Varying an antibody against a nuclear receptor domain

A helical tyrosine, flanked by loops and followed by two lysines, lay at the heart of this binding site on a nuclear receptor domain-containing protein from Sauria. The binder was an antibody Fv. All structures were computed, so every binding effect here is a prediction rather than a measurement.

Target sequence: EESGEKTCAVCGDRASGYHFHVMTCEGCKGFFRRTVLKGIQFTCPFTQSCPVTKAKRRQCQACRYKKCLAVGMRKDS

Starting antibody: VH: QVQLVQSGAEVKKPGASVKVSCKASGYLSDRDFINWMRQAPGQGLEWMGWILGDGLVKTYADKFQGRVTFTLDTSISTAYMELSRLRSDDTAVYYCAREIVKYEALDYWGQGTLVTVSS VL: DVVMTQSPLSLPVTLGQPASISCRSSQSVLNYEGYTYLHWYLQKPGQSPQLLIYLVSKRASGVPDRFSGSGSGTDFTLKISRVEAEDVGVYYCMQALQTPHTFGQGTKLEIK

Here is the predicted structure of the unmutated complex.
């Protein structure tokens, strides 16, 4: 198919490479890093089923973080 | 294999609080949710909410909002559920269960903790 | 809340015969990525529930292949091709798309 195109596993945006063991965009890389470093707690304002897409990834931080974990993002120990 | 071991049965009076523990064997994963359910005698299962193993995401079912609190002690791989202002209809077996975030399915359950609220 | 409705609520079955349990959701439990968050659990007498089927049709580890799940939209089915004595218990469907996660009323399977 489209050889060489890289897609963020979290939100579908253009990926910049492997970050925290997953192919992600710069936005999701930064989001995950800030979340785990600062220990930021999130609450979903809806029902924990929010779409995590390029257009909507900022609408629910709880669902974005949940998606980061679901696709395998983790910090090195 | 993951094992979840819960604290023992409790008898409480109306108005009191109860705190149920749920200890994971080995290490409590920061990538998994711990869900809490209850089951009144002879009744079905009711979801109370969840907490992510790193503590960064929590949800309480609306029915329990304001009365239930989920906490973690990661140093001993233990999750806690505290339910306050107990009523007789809170009598139930309380379960913790692990959810792997990817599937959102509850693949390992604790043995259950009977909480009896007698007036 | 998503209401999960099971039928039948009581299911007496002869050993070795098939069994079928229906679960209907009040609204779709399909997420934006195409995953249907519908799971089945079995609670054997005196035990905690155990995961049986996840994502409609995937068997949990250690679950015999006589158990199968199917369905789409709002209608889901759990089938046991040949009921064995160890299959006795209460079966619950559960949706995990939206919080609060909700369970069906349960279907009690008994050997007649």

Residues are numbered sequentially along each chain, not by an antibody convention. In the starting model, heavy CDR-H2 lay against target Y65 and the loop around Q41 and F42, while heavy R31 reached toward target L69, G72 and M73. Heavy E104 and light E33 formed salt bridges with target K66 and K67, respectively.

Each mutant was compared with the baseline, the best design up to that point. The first carried heavy G55->T/K102->L. The glycine had hydrogen-bonded to target Q41 through its backbone, and the lysine, in CDR-H3, had only brushed target A70. The predicted effect on binding was strongly detrimental. The antibody could not be placed reliably on the target, so no contacts explained the loss, and neither replacement was kept.

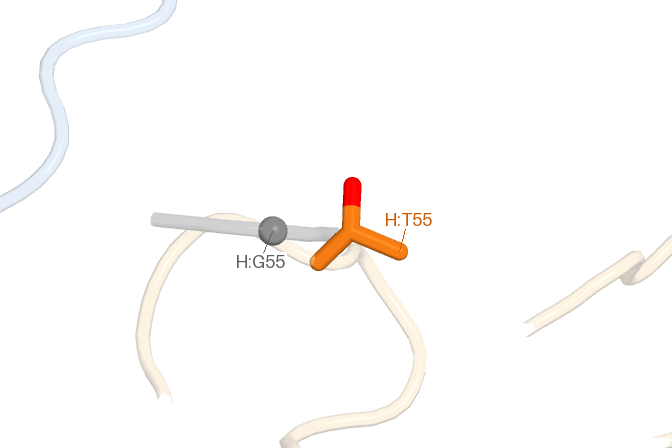
Heavy G55->T, with the old side chain gray and the new one orange; target residues, blue in the close-ups, are too distant to appear here. These views use one predicted model apiece and draw its polar contacts as dashes; some don't hold up in repeat predictions, and the text doesn't count them.

Next came heavy F33->S/L56->I. In CDR-H1, F33 had rested against target K66, while L56 had nestled among target T35, G39, I40, Q41 and Y65 and paired its backbone with that of F42. With these replacements, the antibody was predicted to grip about the same, and the baseline stayed. Serine made no lasting contact, and heavy R31 lost its hydrogen bonds, but isoleucine kept the backbone pairing and touched target T35, F42 and Y65. The ring at heavy 33 seemed dispensable, at least in this combination.

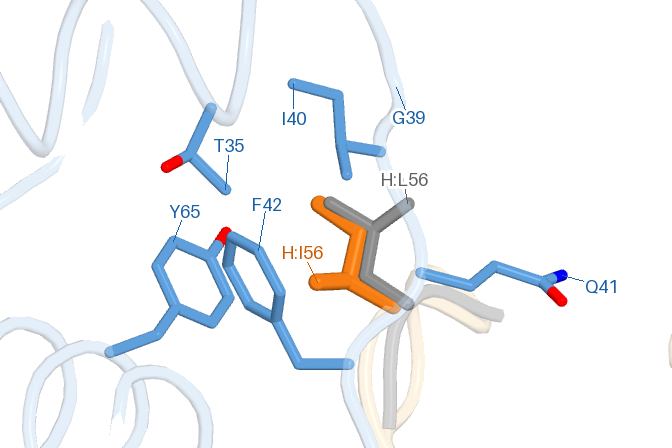
Heavy L56->I beside target T35, G39, I40, Q41, F42 and Y65.

Heavy K58->I changed a CDR-H2 lysine that had just grazed target F42. Under this replacement, predicted binding was better, and the mutant became the baseline. Isoleucine made only glancing contact with target Q41, F42 and T43, and heavy T59 lost its hydrogen bond to target Q48. The contacts offered little explanation, though a beta-branched side chain may have favored an extended backbone alongside the target loop.

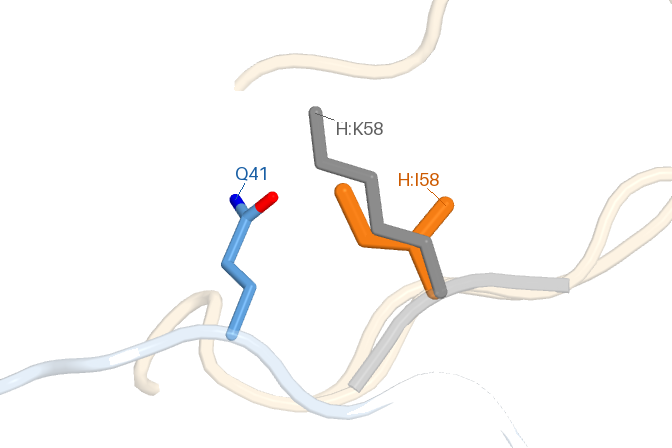
Heavy K58->I beside target Q41.

Heavy R31->Y/light Q98->H altered a CDR-H1 arginine lying against target G72 and a CDR-L3 glutamine lying against target T47. The computed effect on binding was severely detrimental, and the pair was dropped. No dependable arrangement of the complex emerged. A rigid, neutral ring may have been a poor substitute for arginine, but the two effects could not be separated.

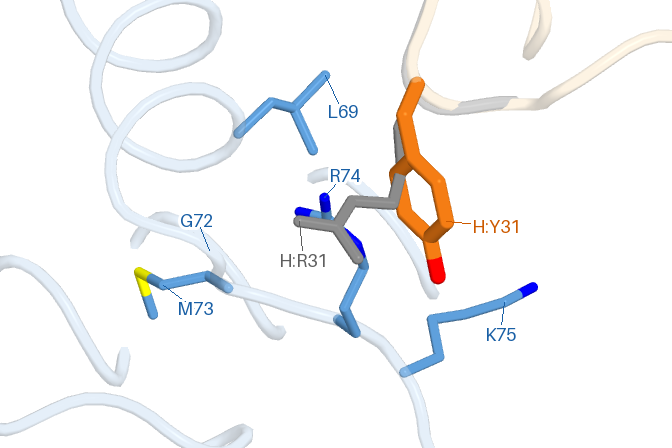
Heavy R31->Y with target L69, G72, M73, R74 and K75.

In CDR-L1, light Y32->S/Y35->R replaced two tyrosines. Y32 had covered target P51 and V52 and hydrogen-bonded to the V52 backbone, whereas Y35 had no persistent partner. With this pair, the antibody was expected to grip worse, so the baseline held. Neither new residue engaged the target steadily. The cost could have come from the lost tyrosine contacts, from adding positive charge to a loop facing target K67, or from both.

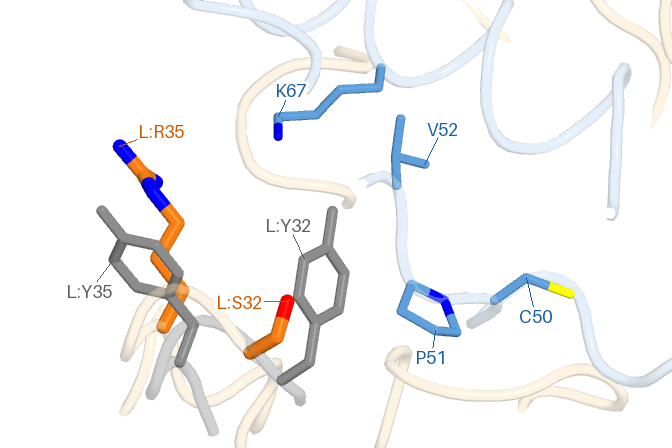
Light Y32->S/Y35->R with target C50, P51, V52 and K67.

Heavy G55->H/V57->N changed the glycine bonded to target Q41 and a nearby valine that had skimmed target F42, Q48 and Y65. Under these replacements, modelled binding was worse, and neither was retained. Histidine preserved the backbone bond, while asparagine sat loosely by target F42, Q48, A62 and K66. A polar amide may have been ill suited to that partly hydrophobic patch, and the added bulk at heavy 55 may also have mattered.

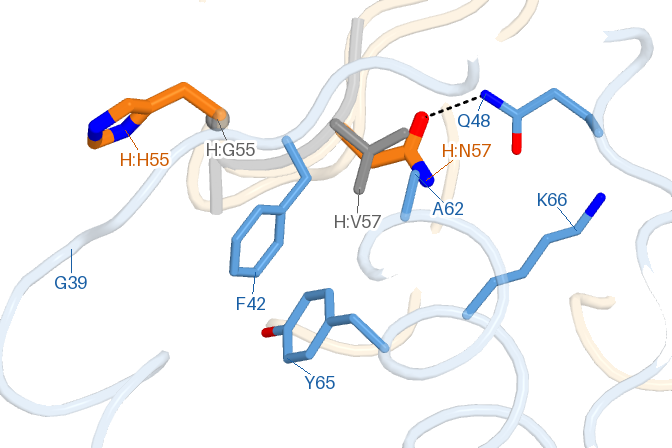
Heavy G55->H/V57->N with target G39, F42, Q48, A62, Y65 and K66.

Heavy F33->Y/G55->R added a hydroxyl to the ring against target K66 and a long, charged side chain at the position bonded to target Q41. The predicted effect was highly detrimental, leaving the baseline unchanged. The model gave no trustworthy placement from which to read contacts. Suspicion fell on the loss of glycine, although it had again been one of two changes.

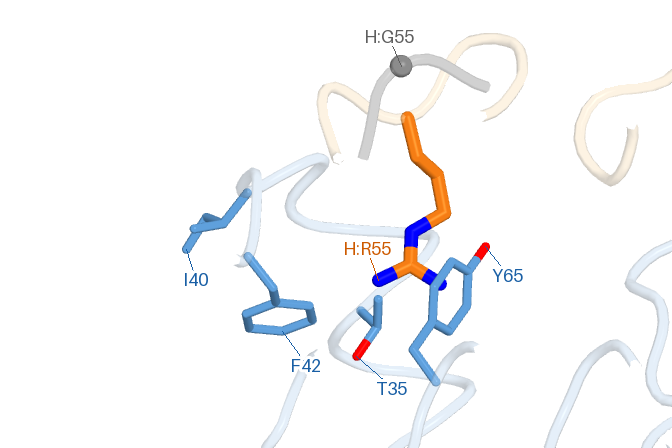
Heavy G55->R laid onto the earlier design's pose, with target T35, I40, F42 and Y65.

Heavy R31->L, made alone, replaced the arginine next to target G72. With leucine there, the antibody was predicted to grip far worse, and arginine stayed. Leucine leaned on target L69 instead. Arginine can reach farther and donate hydrogen bonds to exposed carbonyls near a helix end, as the starting model suggested at target L69 and M73. Hydrophobic contact apparently could not make up for that ability.

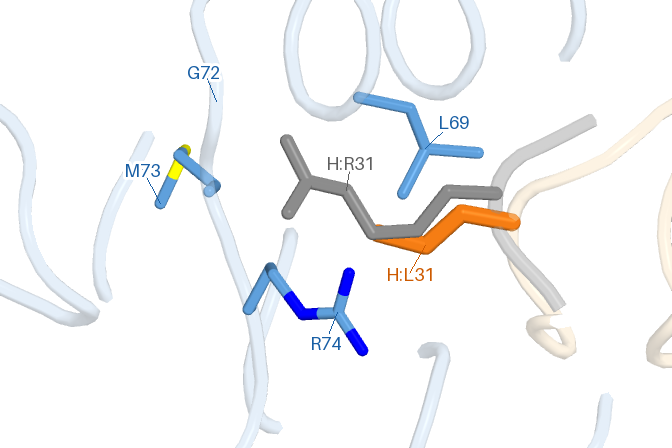
Heavy R31->L with target L69, G72, M73 and R74.

Heavy L56->N/light Y32->L changed the leucine seated among target T35, G39, I40 and Y65, together with the tyrosine over target P51 and V52. Under this pair, computed binding was much worse, and the mutant was set aside. Its position on the target was uncertain. A short, polar asparagine might have filled the leucine's space poorly, but the light chain replacement could also have contributed.

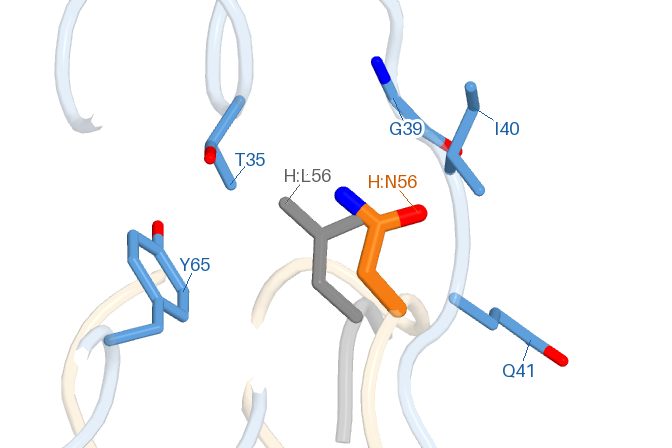
Heavy L56->N laid onto the earlier design's pose, with target T35, G39, I40, Q41 and Y65.

Heavy E104->D/light Y32->S shortened the CDR-H3 acid paired with target K66 and removed the ring over target P51 and V52. The effect on predicted binding was sharply detrimental, so the baseline remained. No reliable complex was obtained. Aspartate keeps the charge but is one methylene shorter, and it may have struggled to reach the lysine.

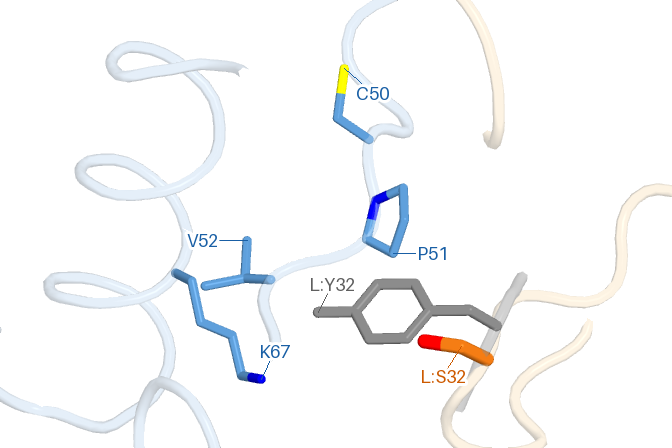
Light Y32->S with target C50, P51, V52 and K67.

Heavy G55->I, made alone, replaced the glycine whose backbone bonded to target Q41. With isoleucine there, the antibody was predicted to grip far worse, and glycine stayed. The hydrogen bond survived, so lost contacts did not account for the drop. Glycine permits backbone angles that other residues resist, and CDR-H2 may have needed that freedom to turn. This would also fit the poorer showing of the mutants with threonine, histidine or arginine here.

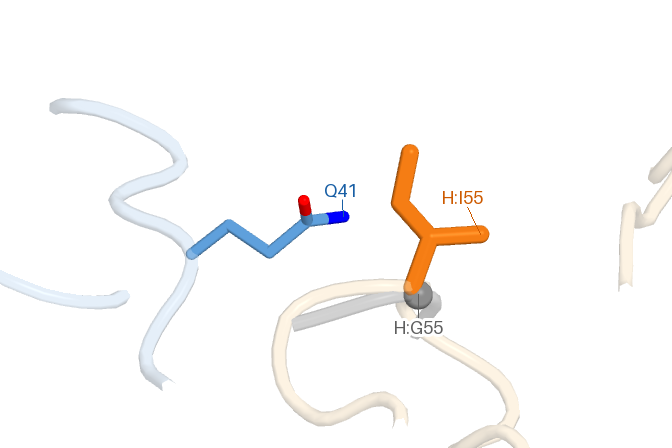
Heavy G55->I beside target Q41.

Heavy V57->L/light Y32->S enlarged the valine that had skimmed target F42, Q48 and Y65, and again removed the ring over target P51 and V52. Under these replacements, predicted binding was better, and both entered the baseline. Leucine settled against target F42, A62, Y65 and K66, and heavy W50 also gained contact with K66. Serine had no stable partner, so fuller hydrophobic packing at heavy 57 was the plausible explanation, though no mutant isolated it. The tyrosine's contacts were evidently not essential in this setting.

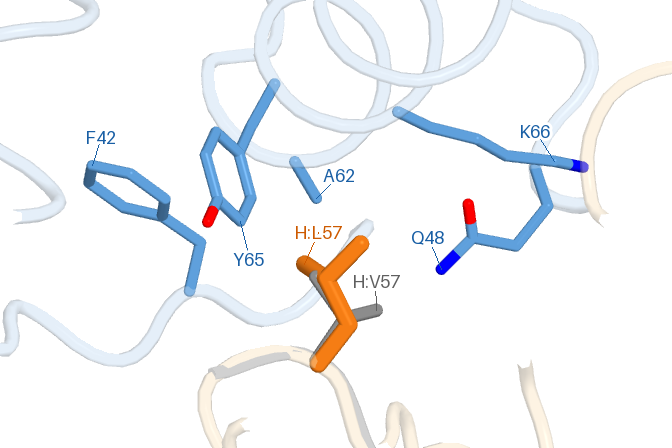
Heavy V57->L with target F42, Q48, A62, Y65 and K66.

Heavy L56->I/E99->M changed the leucine lying among target T35, G39, Q41 and Y65, along with a CDR-H3 glutamate that had no lasting target contact. The computed effect on binding was favorable, and this mutant became the baseline. Isoleucine rested on target T35, G39, F42 and Y65 and kept the backbone pairing with F42, while methionine found no steady partner on the target. These small shifts did not explain the gain. Exchanging a charge for a hydrophobic side chain at the base of CDR-H3 might have steadied the antibody itself.

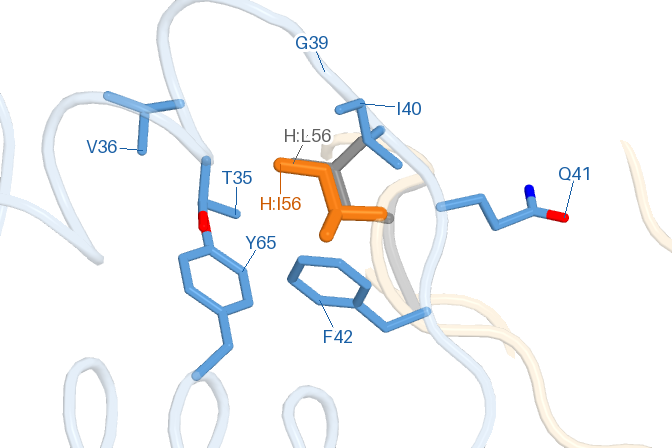
Heavy L56->I with target T35, V36, G39, I40, Q41, F42 and Y65.

Heavy I56->L returned leucine to the spot where isoleucine had touched target T35, G39, F42 and Y65, leaving heavy M99 in place. With this replacement, the antibody was expected to grip about the same, so isoleucine remained. Leucine met target T35, G39, I40, Q41 and Y65 and preserved the backbone pairing. The two isomers appeared interchangeable, which pointed to heavy E99->M as the likelier source of the preceding gain.

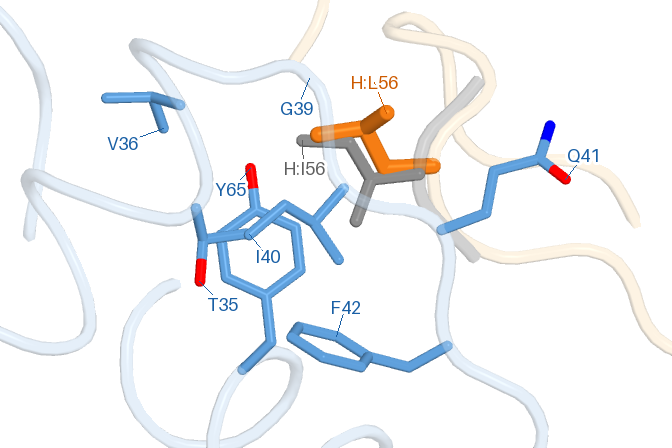
Heavy I56->L with target T35, V36, G39, I40, Q41, F42 and Y65.

Heavy R31->H/I56->H introduced two histidines. In this baseline, the arginine had hydrogen-bonded to the backbones of target L69 and M73 and lain against G72 and R74, while the isoleucine had occupied the pocket by target T35 and Y65. Under this pair, modelled binding was worse, and neither was kept. Heavy H31 touched target L69 and R74 without making those bonds. Heavy H56 stayed in the pocket and added hydrogen bonds to the backbones of target T35 and I40. These seemingly did not offset the loss of arginine's bonds, the cost of burying a polar ring, or both.

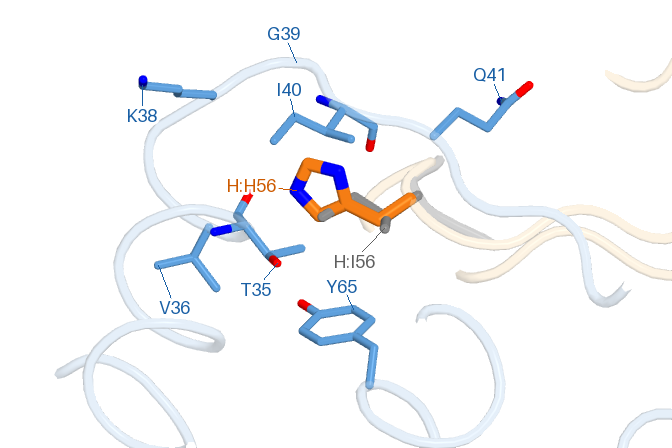
Heavy I56->H with target T35, V36, K38, G39, I40, Q41 and Y65.

Heavy D32->Y/I56->R replaced a CDR-H1 aspartate with no regular target partner and the isoleucine against target T35, G39, F42 and Y65. The predicted effect on binding was detrimental, and the baseline held. Tyrosine made no lasting contact, while arginine hydrogen-bonded to the backbones of target T35 and V36 and leaned on Y65. Meanwhile, heavy R31 lost its bonds to target L69 and M73 and sat near the like charge of target R74. The tyrosine may have disturbed its neighbor, or the pocket may have preferred an uncharged occupant.

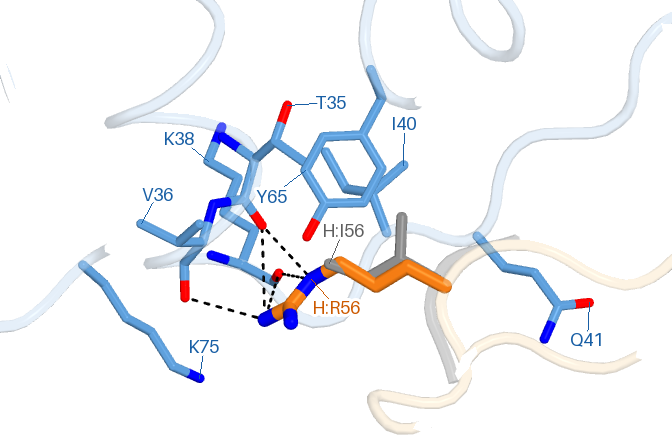
Heavy I56->R with target T35, V36, K38, I40, Q41, Y65 and K75.

The best design overall carried heavy L56->I/V57->L/K58->I/E99->M and light Y32->S. It was predicted to bind far better than the starting antibody, and its interface was modelled with confidence.

Final antibody: VH: QVQLVQSGAEVKKPGASVKVSCKASGYLSDRDFINWMRQAPGQGLEWMGWILGDGILITYADKFQGRVTFTLDTSISTAYMELSRLRSDDTAVYYCARMIVKYEALDYWGQGTLVTVSS VL: DVVMTQSPLSLPVTLGQPASISCRSSQSVLNSEGYTYLHWYLQKPGQSPQLLIYLVSKRASGVPDRFSGSGSGTDFTLKISRVEAEDVGVYYCMQALQTPHTFGQGTKLEIK

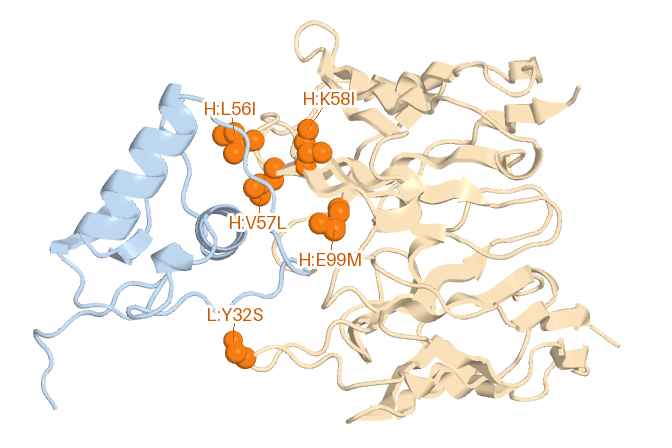
The whole final complex, with the target pale blue, the antibody pale orange and the side chains that differ from the start as orange spheres.

Against this target, the predictions favored a hydrophobic stretch of CDR-H2 around target F42 and Y65: isoleucine or leucine at heavy 56, with its backbone paired to F42, then leucine at heavy 57 and isoleucine at heavy 58. They also favored glycine at heavy 55, arginine at heavy 31 to reach the backbones of target L69 and M73, and probably methionine at heavy 99 for indirect support. Heavy E104 and light E33 matched the charges of target K66 and K67, though neither was varied alone. The rings at heavy 33 and light 32 seemed less necessary. The predictions argued against any of the tested substitutes for heavy G55 or R31 and, less certainly because those replacements came in pairs, against polar side chains at heavy 56 and 57 or a shorter acid at heavy 104.